The surface this binder covers is largely helical, with a patch of leucine and isoleucine side chains bordered by glutamates and aspartates. It belongs to an acyl carrier protein from the Terrabacteria group, and the binder is an antibody Fv. Every structure here is computed, and every statement about binding is inferred from those models rather than measured.

Target sequence: MIFERVRDIIIKQLEVNEDIVKMETSFTDDLDVDSLTLIELIADFEDEFGIEIEEDKLEDMKTVKDVVDYLEAL

Starting design: VH: EVTLKESGPALVKPTQTLTLTCTFSGFSLKLSIRGPGWIRQPPGKALEWLANIIIFDNILYNPSLKNRLTISKDTSKNQVVLTMTNMDPVDTATYYCARLHRMYFDVWGQGTMVTVSS VL: DIQMTQSPSSLSASVGDRVTITCLASEDISNKLAWYQQKPGKAPKLLIYAADKLQSGVPSRFSGSGSGTDYTLTISSLQPEDFATYYCQQYDGATLTFGGGTKVEIK

Predicted starting complex, target first:
Amino acid sequence: MIFERVRDIIIKQLEVNEDIVKMETSFTDDLDVDSLTLIELIADFEDEFGIEIEEDKLEDMKTVKDVVDYLEAL
Amino acid sequence: EVTLKESGPALVKPTQTLTLTCTFSGFSLKLSIRGPGWIRQPPGKALEWLANIIIFDNILYNPSLKNRLTISKDTSKNQVVLTMTNMDPVDTATYYCARLHRMYFDVWGQGTMVTVSS
Amino acid sequence: DIQMTQSPSSLSASVGDRVTITCLASEDISNKLAWYQQKPGKAPKLLIYAADKLQSGVPSRFSGSGSGTDYTLTISSLQPEDFATYYCQQYDGATLTFGGGTKVEIK
Repeated sequence: MIFERVRDIIIKQLEVNEDIVKMETSFTDDLDVDSLTLIELIADFEDEFGIEIEEDKLEDMKTVKDVVDYLEAL
Repeated sequence: EVTLKESGPALVKPTQTLTLTCTFSGFSLKLSIRGPGWIRQPPGKALEWLANIIIFDNILYNPSLKNRLTISKDTSKNQVVLTMTNMDPVDTATYYCARLHRMYFDVWGQGTMVTVSS
Repeated sequence: DIQMTQSPSSLSASVGDRVTITCLASEDISNKLAWYQQKPGKAPKLLIYAADKLQSGVPSRFSGSGSGTDYTLTISSLQPEDFATYYCQQYDGATLTFGGGTKVEIK
């Protein structure tokens, strides 16, 4: 499903353990993602799911769950 | 199809401020994370990066030019504006706007030649 | 800032030749490297990103390789439309820097 695809991208891009990537995981608080890392991560999501994510929607995406919910609503 | 077009003066006098505008077509600056930026190229010389707007309105400037550059966007006009102060003949170059993807430039404008001369 | 040293600065080659262009980064850039082609009077065109990934619409005779600090653009069989100047660009950080360029000319 969508969560596993999102998680696998995060693990690969950030080189973090699978165990810390959960639906409630925060990009800034738990994963320490900065703006440059976020650009690359979002580009990977866009490529995987064949979409363009609007910048206004990114402001609402604090956790992995926010990303998964956005992708599922498409 | 995404296109970018630079506009601004072809001739600027030393000490004046240069203002360049880039207009995007087929791509919305409001709706996308693929931010705009500027690169210049003096005649017969290499490319030099100037500035970018990236996500959440963060701005990256070339450190060697940071005190002379301002970049902003006007999403209602789908435009990006570069201002460069205190122009000098060494700043004579073709100025390109370009779209950033993953921190590299996937779409470029045609460029506009700016000559700085008395 | 990460400095990019591109070599050679120019080369002469014939149609059908294999051409190799090198970029050296002053520090490890983790494959965050792009290659551009620029013809006289034209804007640069993206060829390669992530050191070895071909941009859509770019002919397969173009390839990129390398890792760490050492990167290479190869044109496997040079065509008449490939006579141009080529630039590398690193994007491993907040400052983007280009190589000095390599002009590929007809022999």

Binder residues carry H: for the heavy chain or L: for the light chain, and target residues have no prefix. Numbering is sequential along each chain, not by an antibody scheme. Each step is made on and compared with the parent, the best design so far.

Step 1 is H:Ile55Val/H:Phe56Trp, in CDR-H2. The isoleucine lies against Ser35, Leu38 and Ile39, while the phenylalanine meets Leu38, Leu58 and Glu59 and has a backbone hydrogen bond to Glu55. Predicted binding is essentially unchanged, and the parent stays. Valine keeps the same partners, but the pose shifts and tryptophan lies against Thr28, Asp34, Ser35 and Leu38, apparently an even trade.

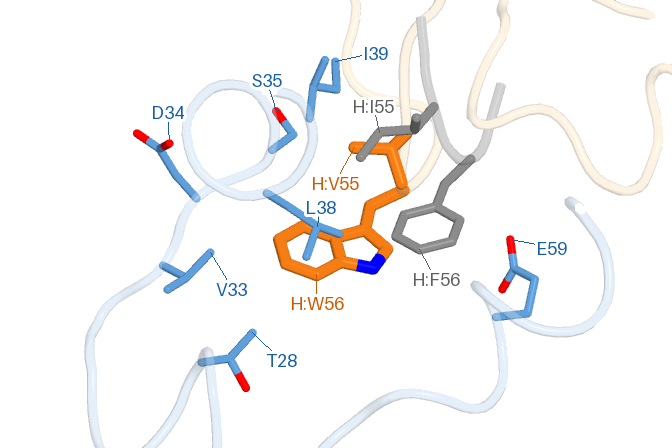
H:Ile55Val/H:Phe56Trp, with old side chains gray, new ones orange, and target residues including Thr28, Ser35 and Leu38 blue. Only one of the repeated predictions is pictured each time, with dashes for its possible hydrogen bonds; the discussion ignores those that don't recur across predictions.

Step 2, H:Phe56Val/H:His101Met, replaces the same ring and a CDR-H3 histidine that grazes Ala43. The pair is predicted to be very harmful. No reliable pose emerges. Lost aromatic packing is a plausible cause, though neither substitution is tested alone.

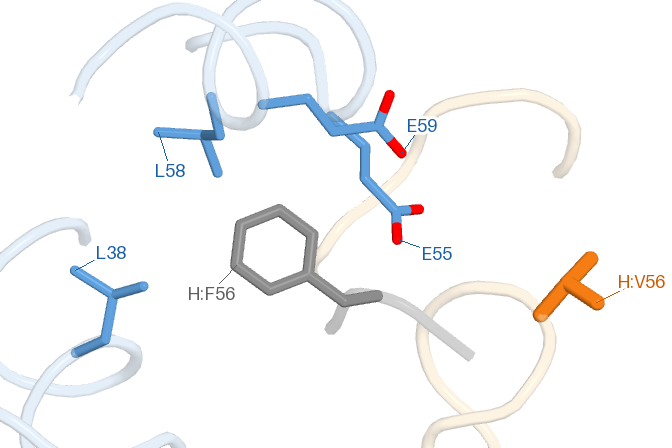
H:Phe56Val laid onto the parent's pose, near Leu38, Leu58 and Glu59.

Step 3 is H:Arg34Asn, at a CDR-H1 arginine that forms salt bridges with Glu46 and Glu52. Predicted affinity is lower. The binder cannot be placed with confidence, but a short, neutral amide probably cannot replace that charge pairing.

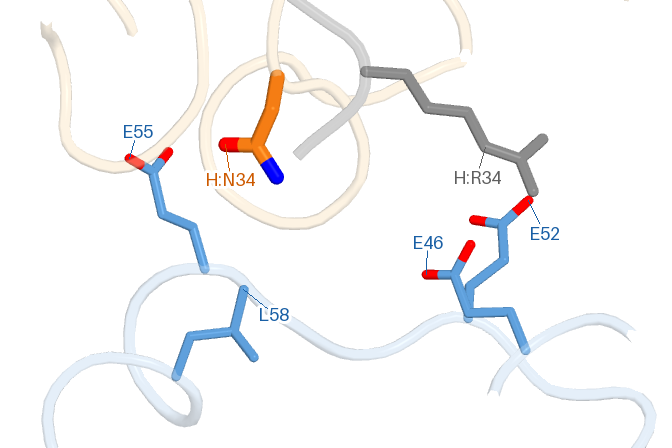
H:Arg34Asn laid onto the parent's pose, near Glu46 and Glu52.

In step 4, H:Asn58Asp/L:Ala94Thr changes a CDR-H2 asparagine hydrogen-bonded to Ser35 and a CDR-L3 alanine that brushes Leu36. This is predicted to be harmless, but brings no gain and is not kept. Both contacts persist, while a shifted pose passes contacts with Glu55 and Glu59 from H:Phe56 to CDR-H1, perhaps balancing out.

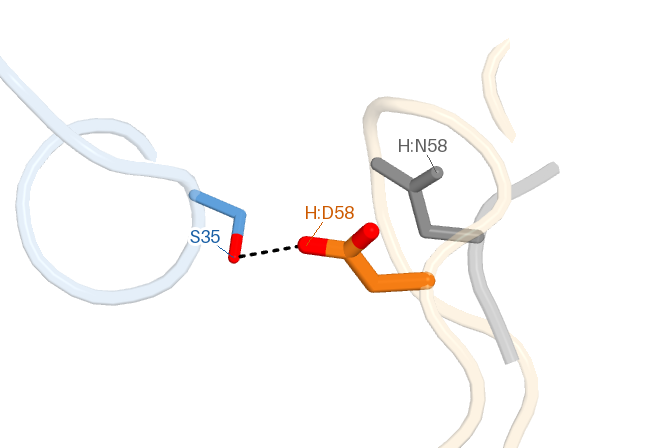
H:Asn58Asp beside Ser35.

Step 5 is H:Leu31Arg/H:Arg102Lys. The CDR-H1 leucine scarcely reaches Glu54 and Glu55, and the CDR-H3 arginine rests on Ala43 and pairs with Asp44 and Asp47. Predicted binding is about the same, so the parent stands. H:Arg31 gains a salt bridge to Glu54 and a main-chain hydrogen bond with Glu55, and H:Lys102 keeps the old partners. A gain at one site could be masking a loss at the other.

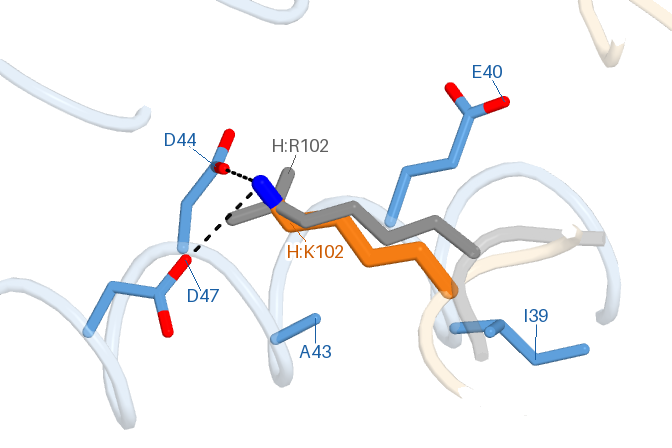
H:Arg102Lys near Ala43, Asp44 and Asp47.

Step 6, H:Leu31Lys, changes only the leucine near Glu54 and Glu55. The modelled interface improves, and this variant becomes the parent. Lysine lies against Glu54 and bonds backbone to backbone with Glu55, while H:Arg102 gains packing against Glu40. A positive side chain probably suits this acidic edge better than a hydrocarbon.

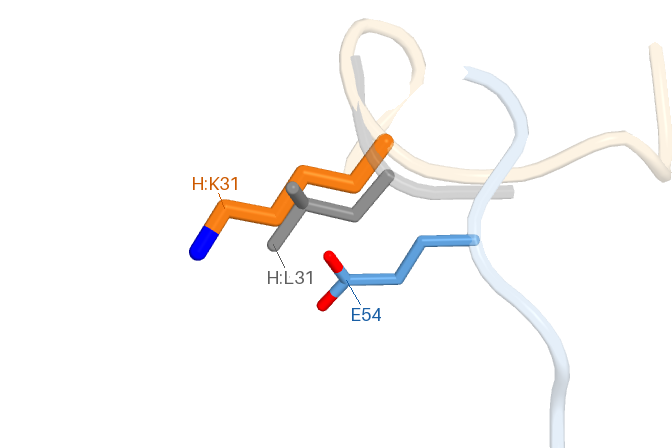
H:Leu31Lys beside Glu54.

Step 7 is H:Lys31Thr, at the lysine now lying along Glu54 and Glu55. Predicted binding is reduced. Threonine keeps both local contacts, although H:Arg102 loses its Glu40 packing. The backbone bond alone seems insufficient, which points to lysine's charge or length.

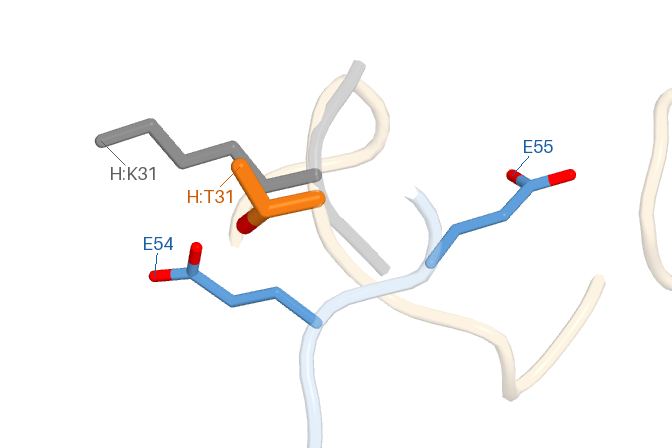
H:Lys31Thr with Glu54 and Glu55.

Step 8, H:Ser32Thr/H:Ile33Val, alters a CDR-H1 serine that skims Glu55 and an isoleucine set against Ile42, Glu55 and Leu58. The pair is predicted to destabilize the complex. Threonine stays peripheral and valine loses Glu55. Thinner packing may matter, but either substitution could be responsible.

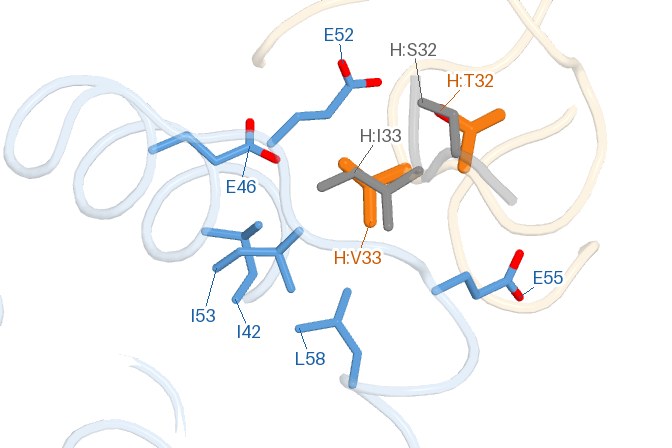
H:Ser32Thr/H:Ile33Val near Ile42, Glu55 and Leu58.

Step 9 is L:Gly93Met, at a CDR-L3 glycine in glancing contact with Leu36. Predicted affinity drops. Methionine finds no lasting partner, and H:Arg102 no longer packs against Glu40. The loop may need glycine's small size or flexibility.

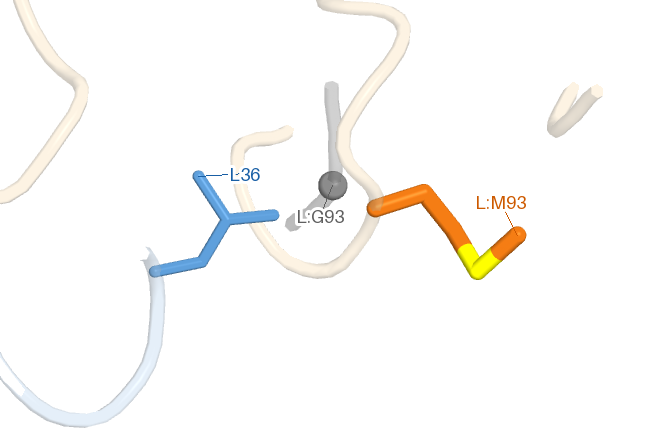
L:Gly93Met near Leu36.

Step 10, L:Tyr91Arg, replaces a CDR-L3 tyrosine that just reaches Glu40. The modelled interface deteriorates. Arginine engages Glu40 no better, H:Ile55 loses Leu38, and H:Arg102 loses its Glu40 packing and Asp44 salt bridge. The tyrosine may help position the heavy-chain loops.

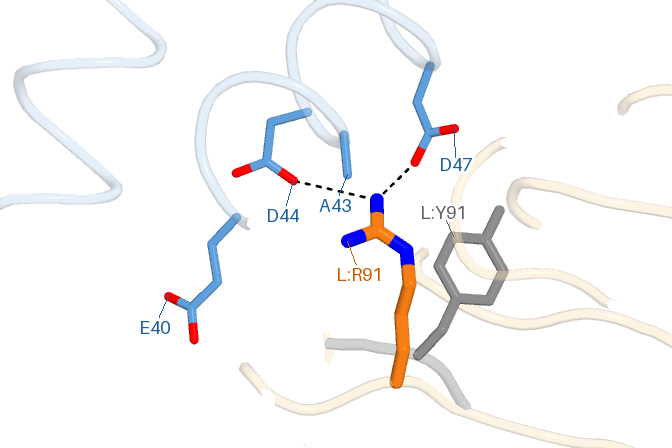
L:Tyr91Arg near Glu40, Asp44 and Asp47, with the parent laid onto the new pose.

Step 11 is H:Asn58Glu, at the asparagine hydrogen-bonded to Ser35. Predicted affinity is higher, and the substitution is carried forward. Glutamate keeps the bond, perhaps with better geometry through its longer reach, though the contacts do not show why. H:Arg102 loses its Glu40 packing here too, so that loss alone is a poor explanation for earlier setbacks.

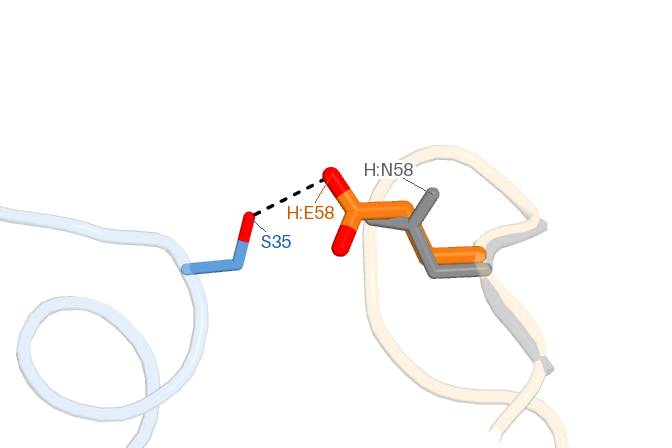
H:Asn58Glu beside Ser35.

Step 12 applies H:Arg34Asn to this parent, where the arginine still pairs with Glu46 and Glu52. It is again predicted to be harmful. Asparagine makes no consistent target contact, supporting the idea that this site needs a long, positive side chain.

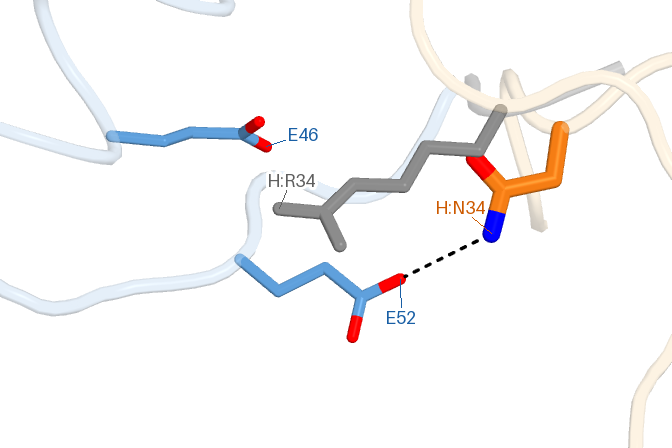
H:Arg34Asn with Glu46 and Glu52.

Step 13, L:Tyr91Lys, returns to the tyrosine at the fringe of Glu40. Predicted binding is reduced. Lysine, H:Ile54 and H:Leu60 all pick up Leu36, but H:Arg34 loses its bridge to Glu52. Both cations tried here disturb contacts elsewhere, consistent with a structural role for the ring.

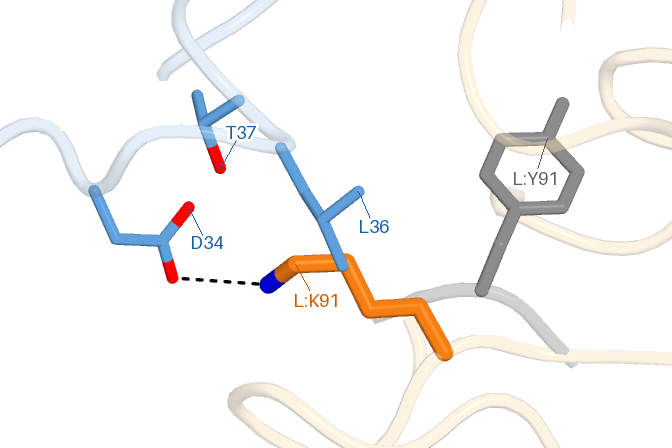
L:Tyr91Lys near Asp34, Leu36 and Thr37, with the parent laid onto the new pose.

Step 14 is H:Met103Trp, at a CDR-H3 methionine resting on Leu36. The modelled interface deteriorates sharply. Tryptophan meets Ile39 instead, and both H:Ile33 and H:Phe56 lose Leu58. The rigid indole probably cannot fit where a flexible chain does, and so disrupts packing across the hydrophobic patch.

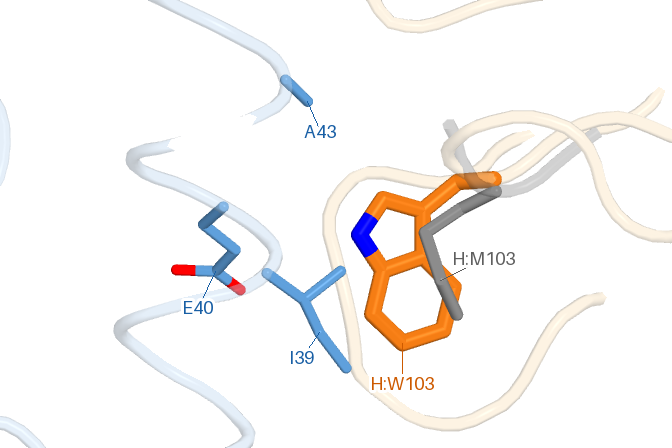
H:Met103Trp near Ile39, Glu40 and Ala43, with the parent laid onto the new pose.

Step 15, H:Glu58Asp/L:Thr95Pro, changes the glutamate bonded to Ser35 and a CDR-L3 threonine with no regular target contact. Predicted affinity is far lower. Aspartate keeps the bond and proline stays off the target, so the contacts explain little. Proline may distort the loop, and the shorter acid may also cost something.

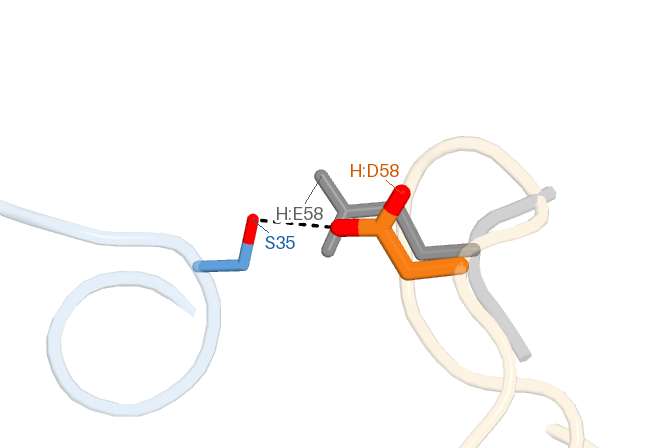
H:Glu58Asp beside Ser35.

Step 16 is H:Ile33Val/H:Ile59Lys. The first isoleucine contacts Ile42, Glu55 and Leu58, while the second, in CDR-H2, has no stable target partner. The pair is predicted to stabilize the complex, and both substitutions join the parent. Valine gives up Ile42 and lysine makes no steady contact, but H:Arg102 regains its Glu40 packing and H:Asp57 no longer sits close to the like-charged Glu55. Eased repulsion may be the reason. Since the same valine is part of a harmful pair in step 8, lysine is the likelier contributor, but it is never isolated.

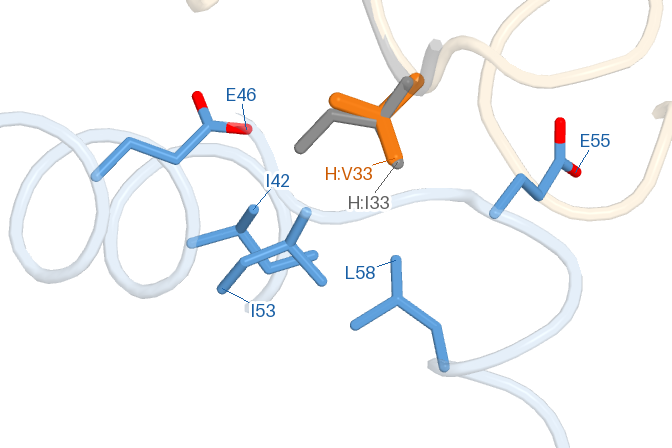
H:Ile33Val near Ile42, Glu55 and Leu58.

Step 17 is H:Arg102Lys alone. The arginine now lies against Glu40 and Ala43 and forms salt bridges with Glu40, Asp44 and Asp47. Predicted binding is greatly reduced. Lysine retains only Ala43 and Asp44, although L:Lys32 gains a bridge to Glu40. The broad guanidinium group probably spans this acidic cluster better than an amine can. In step 5, on a different parent, lysine keeps Asp47 and comes with H:Arg31, which may explain the milder result.

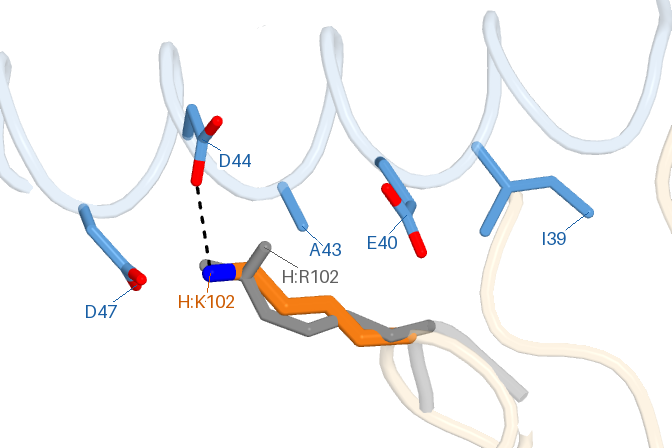
H:Arg102Lys with Glu40, Ala43, Asp44 and Asp47.

Step 18, H:Ile55Pro/L:Gly93Arg, replaces the isoleucine on Ser35, Leu38 and Ile39 and the glycine near Leu36. The combination is predicted to be harmful. Proline keeps Ile39 but trades the others for Glu55 and Leu58, and arginine only brushes Leu36. Either adding proline or removing glycine could reshape a loop.

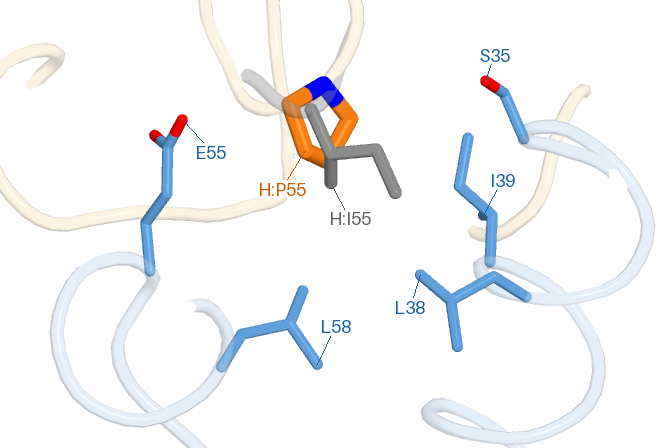
H:Ile55Pro with Ser35, Leu38, Ile39, Glu55 and Leu58.

The best design overall comes from step 16 and carries H:Leu31Lys/H:Ile33Val/H:Asn58Glu/H:Ile59Lys. Its predicted binding is much improved over the start, and its interface is modelled with moderate confidence.

Final design: VH: EVTLKESGPALVKPTQTLTLTCTFSGFSLKKSVRGPGWIRQPPGKALEWLANIIIFDEKLYNPSLKNRLTISKDTSKNQVVLTMTNMDPVDTATYYCARLHRMYFDVWGQGTMVTVSS VL: DIQMTQSPSSLSASVGDRVTITCLASEDISNKLAWYQQKPGKAPKLLIYAADKLQSGVPSRFSGSGSGTDYTLTISSLQPEDFATYYCQQYDGATLTFGGGTKVEIK

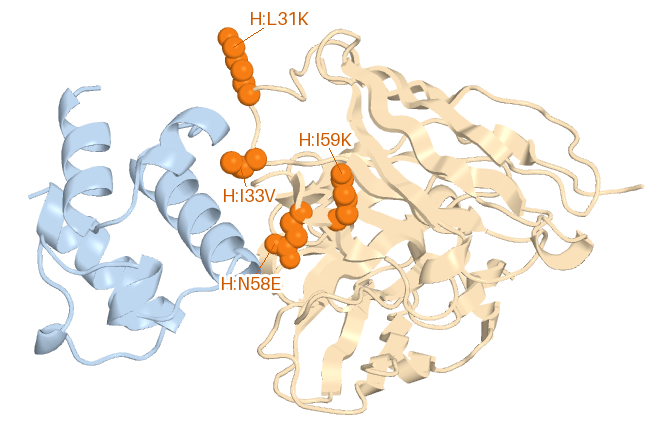
The final complex, with the target pale blue, the binder pale orange, and side chains that differ from the start as orange spheres.

Against this target, the predictions favor a hydrophobic center with positive charges placed around it, mostly from the heavy chain. H:Val33, H:Ile54, H:Ile55, H:Phe56 and H:Met103 together cover Leu36, Leu38, Ile39 and Leu58. Branched aliphatic side chains appear to suit H:33 and H:55, an aromatic ring H:56, and flexible methionine H:103. At the acidic border, the models favor arginine at H:102 for Glu40, Asp44 and Asp47, arginine at H:34 for Glu46, and lysine at H:31 beside Glu54. Glutamate at H:58 is the preferred partner for Ser35, and lysine at H:59 may help indirectly.

The predictions argue against replacing either arginine, putting tryptophan at H:103, or giving up L:Tyr91 or L:Gly93, and both pairs that introduce a loop proline fare poorly. Even on this acidic surface, positive charge is predicted to be helpful only in the right place, where it leaves the existing packing and salt bridges largely intact.